Designing a minibinder against a Rap1a immunity protein domain

The target was a Rap1a immunity protein domain-containing protein from Alphaproteobacteria.

Target sequence: MMKRLFFFALLFLSLPKQDVFAFEDRRTVELMLVGCRFQAQRPAPVRDAEWSQSFECRDALRTIVADGRRQPKFLSSCVPDSVTEHEIARAVVQILERNPERFKERFDIRATTALHEAWPCP

Starting binder sequence: SARVAKIRKHLSHIEDDVSDVEADPEADREPNRDMLKSLARKLEEFAKVPGVTERAESLLARARKLLAAM

A model of the two together, with the target as the first chain:
């Protein structure tokens, strides 16, 4: 039985969004990689500052992953539900560390491209 | 207090990690074992903090149950 919510969801998709990319976070790759290295590794960090930085990375990546399917096709990402947040951070760190000359660029944009490389949508 | 509020935020993230392992305990077995050992040590510290003792002990029991199965 099809719900009226699906019909309204299709109409809702026709409404303009202010920014499809939603890149509002100005933190750099260099800044965010500190916490993302902790988020990517096991065991969990032992110092409170490292825990805080790790969780900042987790929260930032949650937003970027959630937006992934709504990005333009050349940036879209489809992270499977079976992939853990530690694995997401590991992939992002590994990809971004290939290009240290780009570490002053914005993390939200660069992580979006990293997720596209790791998990492109079909 | 601000300290207890920060610990509660950490406990929420720790619970997310424990729940993820509970959902698929065989995935990434060795890294998850290492993570759970670290989380258990931190939870033992948090269990000594008034206001969060019961929650920390509950999460600690869940983490130890997973570790025993690994």
């Amino acid at each position: 039985m099809m719900k009226r919510l699906f019909f309204f969801a299709l109409l809702f998709l026709s409404l303009p969004k202010q920014d499809v990319f939603a890149f509002e976070d100005r933190r750099t790759v260099e800044l965010m990689l500190v916490g993302c290295r902790f988020q990517a590794q096991r065991p969990a960090p032992v110092r409170d500052a490292e825990w805080s930085q790790s969780f900042e990375c987790r929260d930032a990546l949650r937003t970027i992953v959630a937006d992934g399917r709504r990005q333009p096709k050349f940036l879209s990402s489809c992270v499977p539900d079976s992939v853990t947040e530690h694995e997401i951070a590991r992939a992002v760190v590994q990809i971004l560390e290939r290009n240290p000359e780009r570490f002053k660029e914005r993390f939200d944009i660069r992580a979006t491209t990293a997720l596209h490389e790791a998990w492109p949508c079909p | 207090s601000a300290r207890v509020a920060k610990i509660r935020k950490h406990l929420s993230h720790i619970e997310d990690d424990v729940s993820d392992v509970e959902a698929d305990p065989e995935a990434d077995r060795e890294p998850n074992r290492d993570m759970l050992k670290s989380l258990a040590r931190k939870l033992e510290e948090f269990a000594k903090v008034p206001g969060v003792t019961e929650r920390a002990e509950s999460l600690l029991a869940r983490a130890r149950k997973l570790l025993a199965a690994m």

All structures and binding effects described here were predicted by computation, not measured in a laboratory.

For this binder, H13Q/D17S/L39M was predicted to hinder binding greatly. In the parent, the best design so far, H13 lay against the target's F55 and R58, D17 paired with its R58 and H86, and L39 touched its W51. The variant could not be placed reliably, so its contacts were unknown, and the starting design remained the parent.

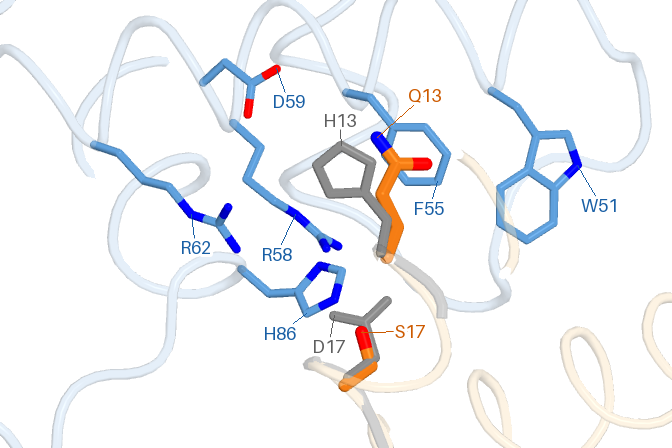
H13Q and D17S overlaid on the parent's pose near target F55, R58 and H86, with old side chains gray, new ones orange and target residues blue. These views use one predicted model apiece and draw its polar contacts as dashes; some don't hold up in repeat predictions, and the text doesn't count them.

On this prediction, D16Q/D17Y/D34M would make binding much weaker. The binder's first helix gave up salt bridges from D16 to target R62 and from D17 to target R58, while D34 had only grazed target P43. Removing both charges together may have been costly, but no dependable pose emerged to show it.

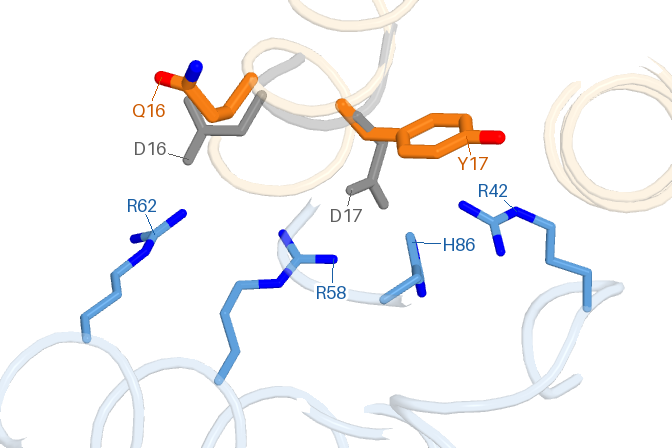
D16Q and D17Y overlaid on the parent's pose near target R58, R62 and H86.

With K6M/D28K/P31F applied, binding was presumably reduced sharply. Binder K6 had brushed target S52, and P31 had rested against target R42. Reversing the charge of the loop residue D28 might have relieved repulsion from target E87, yet the variant found no credible placement, and the old contacts did not explain why.

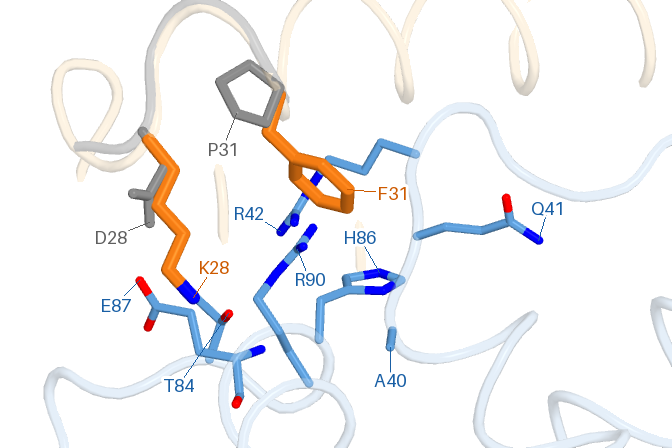
D28K and P31F overlaid on the parent's pose near target R42, H86 and E87.

N32Y/L39K/K42M made predicted binding far weaker and left the pose uncertain. In the binder's second helix, N32 had hydrogen-bonded to target R42, L39 and K42 had lain against target W51, and K42 had paired with target D48. Methionine cannot form that salt bridge, and lysine at 39 probably suited the aromatic surface less than leucine.

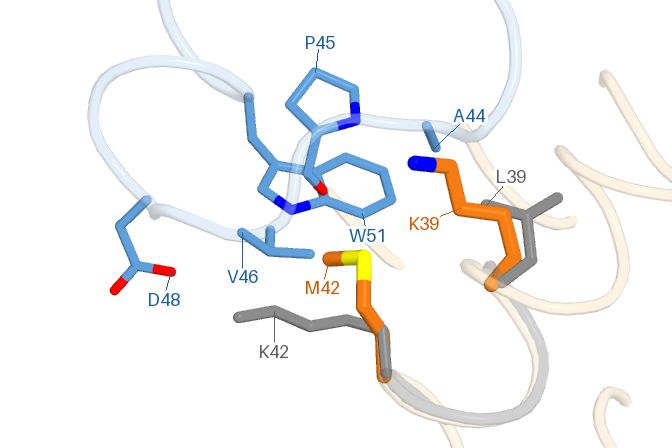
L39K and K42M overlaid on the parent's pose near target D48 and W51.

Variant N32V/S38H/K42L fell far behind the parent in predicted binding, with no trustworthy pose. Binder S38 had only skimmed target P43 and A44. The other substitutions were nonpolar, and losing the hydrogen bond to target R42 and the salt bridge to target D48 plausibly contributed.

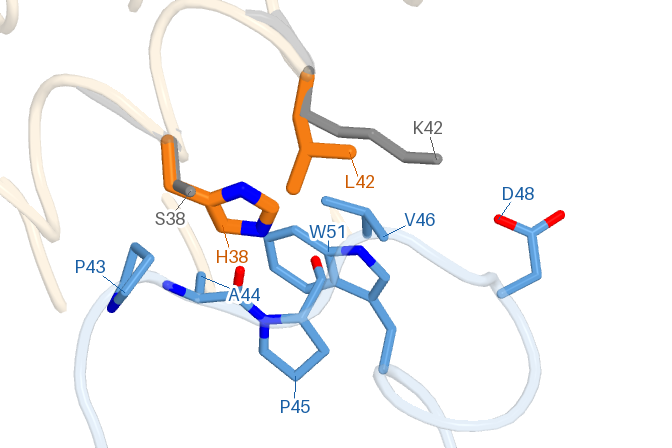
S38H and K42L overlaid on the parent's pose near target P43, A44, D48 and W51.

For this binder, D16G/D28S/S38W was expected to hinder binding. Glycine removed the salt bridge to target R62 and tends to destabilize helices, serine removed the charge near target E87, and tryptophan added bulk beside the target's P43 and A44. Without a reliable pose, these effects could not be separated.

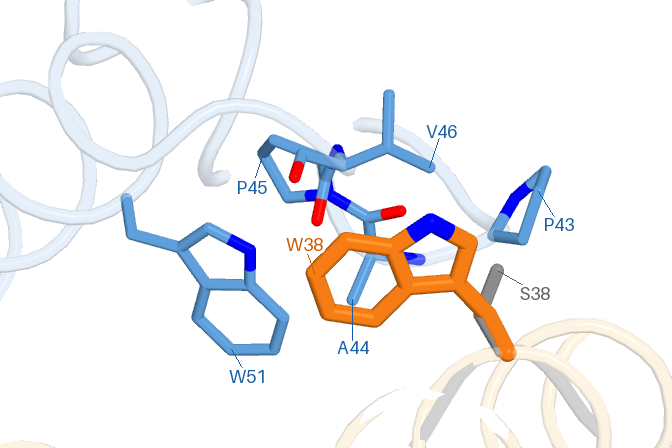
S38W overlaid on the parent's pose near target P43, A44 and P45.

On this prediction, H10G/I14F/D17N would make binding weaker. Glycine stripped away the side chain that had met target F55, and asparagine lacked the charge that had paired with target R58. Binder I14 had made no consistent contact, and the pose was too uncertain to tell whether phenylalanine added any.

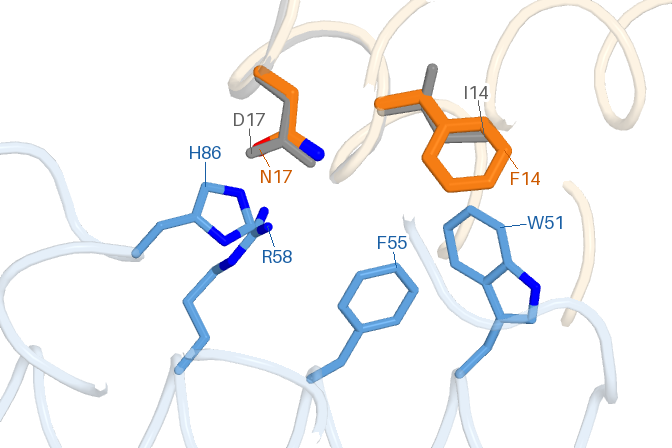
I14F and D17N overlaid on the parent's pose near target W51, F55 and R58.

With P31Y/N32R/S38L applied, binding was presumably much reduced. Binder P31 and N32 had both engaged target R42, and S38 had lain near target P43 and A44. An arginine at 32 may have repelled R42, though the model offered no convincing complex in which to check.

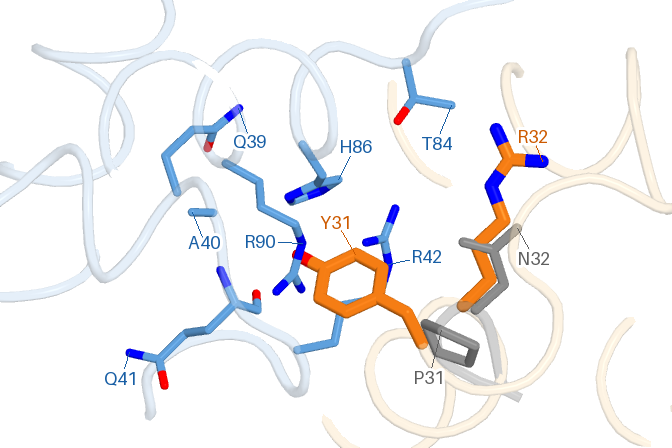
P31Y and N32R overlaid on the parent's pose near target Q41, R42 and H86.

K6H/D17I/K42I made modelled binding far weaker, again without a settled pose. Binder K6 had contributed little contact, but the isoleucines removed a salt bridge from each helix, to target R58 and D48. Their branched side chains also favor helices less than leucine does, though the cause remained unresolved.

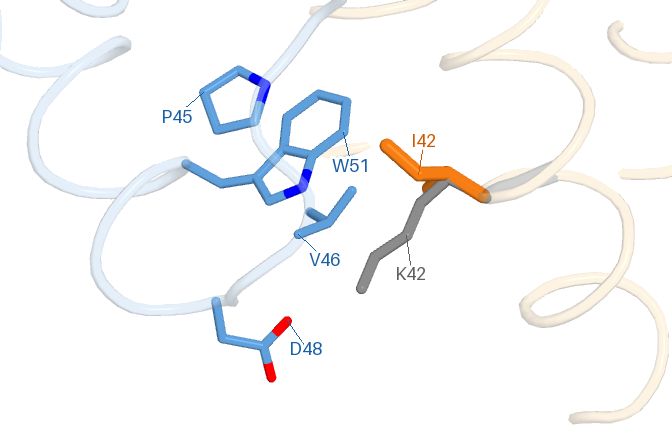
K42I overlaid on the parent's pose near target D48 and W51.

Variant P31A/M35F/S38P outperformed the parent in predicted binding. Alanine at 31 lost the contact with target R42, but F35 took it up, whereas M35 had lain against target H86. P38 settled against target P45, as did binder L39 and K42, and binder F46 met target W51 as L39 left it. A closer fit along the target's loop may have explained the gain, though no single substitution could be credited. This variant became the parent.

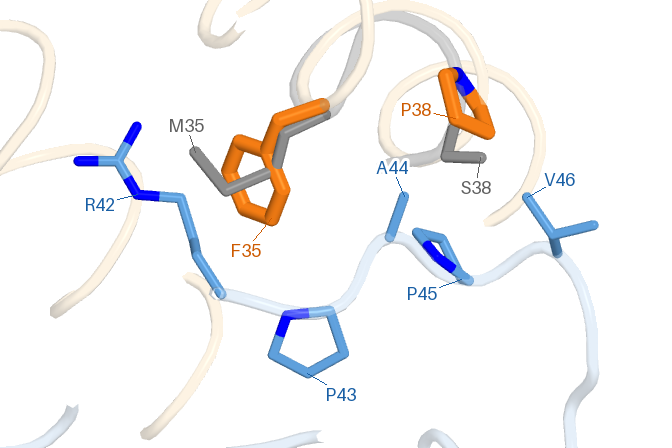
M35F and S38P beside target R42, A44 and P45, with the earlier binder overlaid on the new pose.

For this binder, H10Y/D17E/L39F was predicted to hinder binding severely. In the new parent, H10 touched target W51 and F55, D17 paired with target R58, and L39 met target P45. Each replacement was larger, so crowding was possible, but the variant had no reliable pose to confirm it.

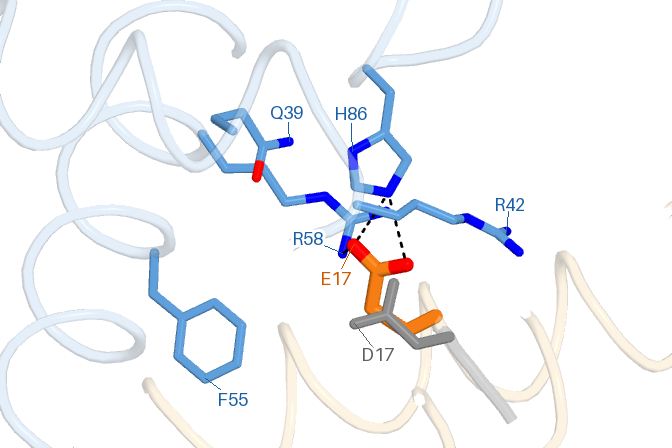
D17E near target R42, F55 and R58.

On this prediction, I14V/N32L/D34A would make binding weaker. Binder I14 had rested against target W51, whereas the shorter valine only grazed target F55. L32 lost the hydrogen bond to target R42, and A34 a faint contact with target A44. Binder H10, F35 and P38 also parted from target W51, R42 and P45, respectively, suggesting a general loosening.

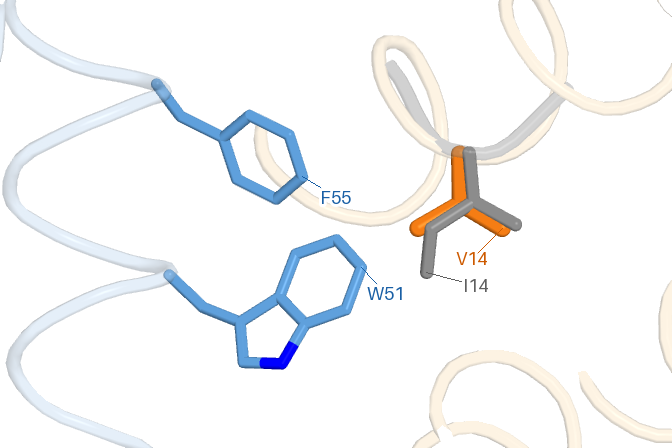
I14V beside target W51 and F55.

With K9N/I14V/V21E applied, binding was presumably reduced greatly, and the placement became doubtful. Asparagine removed binder K9's salt bridge to target D59, and V21 had only brushed target R42. Valine again shortened the side chain facing target W51, which may have mattered, although it was never tested alone.

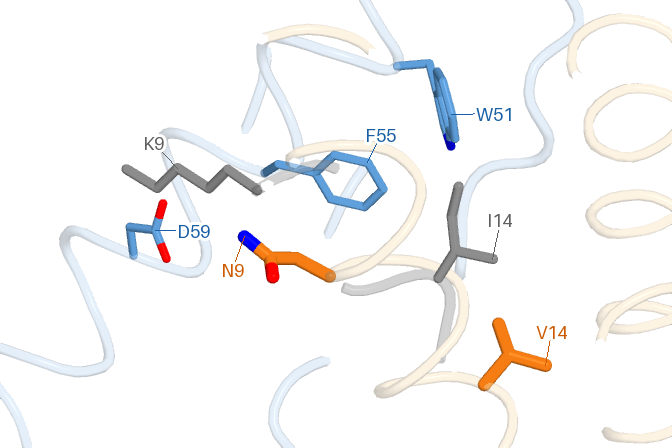
K9N and I14V overlaid on the parent's pose near target W51, F55 and D59.

K6R/D16I/K42R made predicted binding weaker. R6 lost a marginal contact with target S52, and I16 traded the salt bridge to target R62 for glancing contacts with R58 and R62. R42 of the binder still paired with target D48 but no longer lay against target P45 and W51, and binder L39 also left P45. Charge alone apparently did not reproduce the lysine's fit.

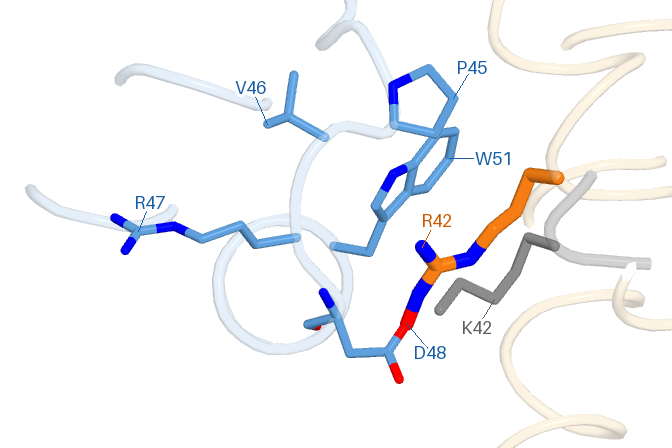
K42R beside target P45, D48 and W51.

Variant H10K/D17E/F46V fell far short of the parent in predicted binding. K10 left target W51 and F55 for polar bonds to target D48 and S52, and E17 paired with target R42 instead of R58. V46 lost target W51, although binder L39 regained it, and binder K42 left target P45. The new polar bonds seemingly could not repay the lost aromatic packing.

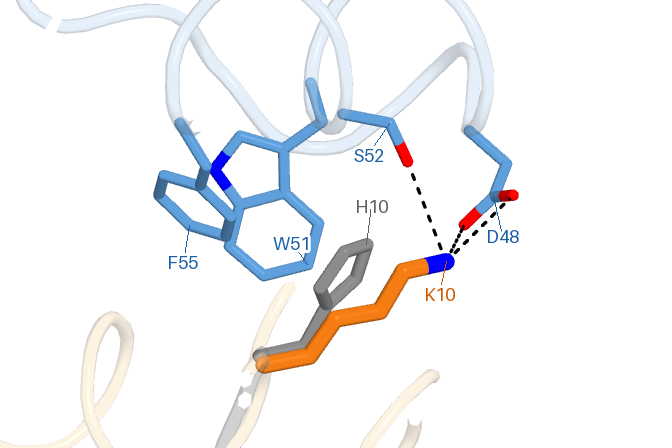
H10K among target D48, W51, S52 and F55.

For this binder, H10L/D17F/A31W was predicted to help binding greatly. L10 kept the contacts with target W51 and F55, and F17 exchanged the salt bridge to target R58 for packing against F55 and R58. Where alanine had made no lasting contact, W31 spread across target Q39, A40, Q41, R42 and H86. The pose shifted: binder I14 moved from target W51 to F55, H13 let go of target R58, and D20 paired with target R58 and R62. Broader packing, with D20 taking over the charge pairing, probably explained the gain, though the substitutions were not tested separately. This variant became the parent.

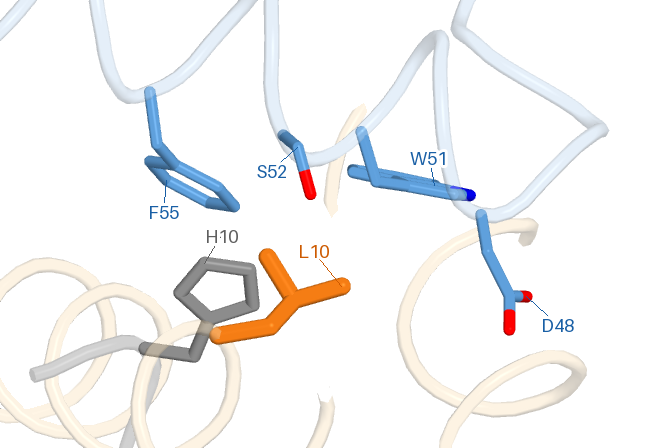
H10L among target D48, W51, S52 and F55.

The best design overall carried H10L/D17F/P31W/M35F/S38P relative to the start. Its predicted binding was far stronger, and its interface was modelled with confidence.

Final binder sequence: SARVAKIRKLLSHIEDFVSDVEADPEADREWNRDFLKPLARKLEEFAKVPGVTERAESLLARARKLLAAM

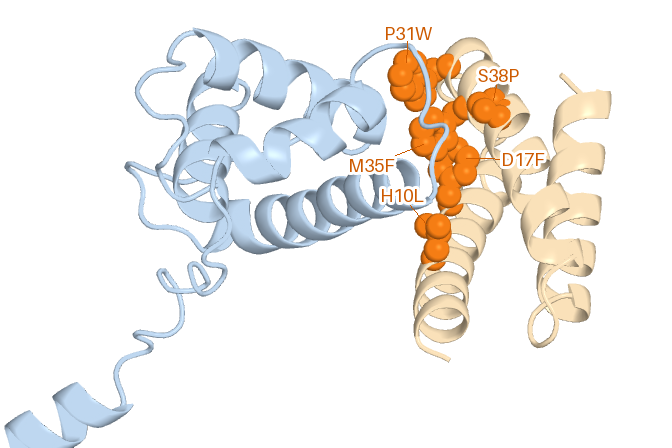
The final complex, with the target pale blue, the binder pale orange and side chains that differ from the start as orange spheres.

The predictions favored a largely nonpolar face over the target's W51 and F55. Binder L10 and F35 touched both, H13, I14 and F17 covered F55, and P38, L39 and K42 covered W51. They also favored tryptophan at binder position 31, against target Q39 to R42 and H86, with binder D28 hydrogen-bonding to target T84 and H86 nearby. Around this packing, they favored complementary charges: binder D20 for target R58 and R62, D34 for target R42, and K42 for target D48.

The predictions disfavored variants that replaced K42, shortened I14 or F46, or put lysine, glycine or tyrosine at binder position 10. Ring size alone was no guide, since phenylalanine or tyrosine at 31, and tyrosine at 17, appeared in poorer variants. Because substitutions always came in groups, these preferences applied to combinations, and the most favored one joined broad packing on the target's aromatic residues with salt bridges beside them.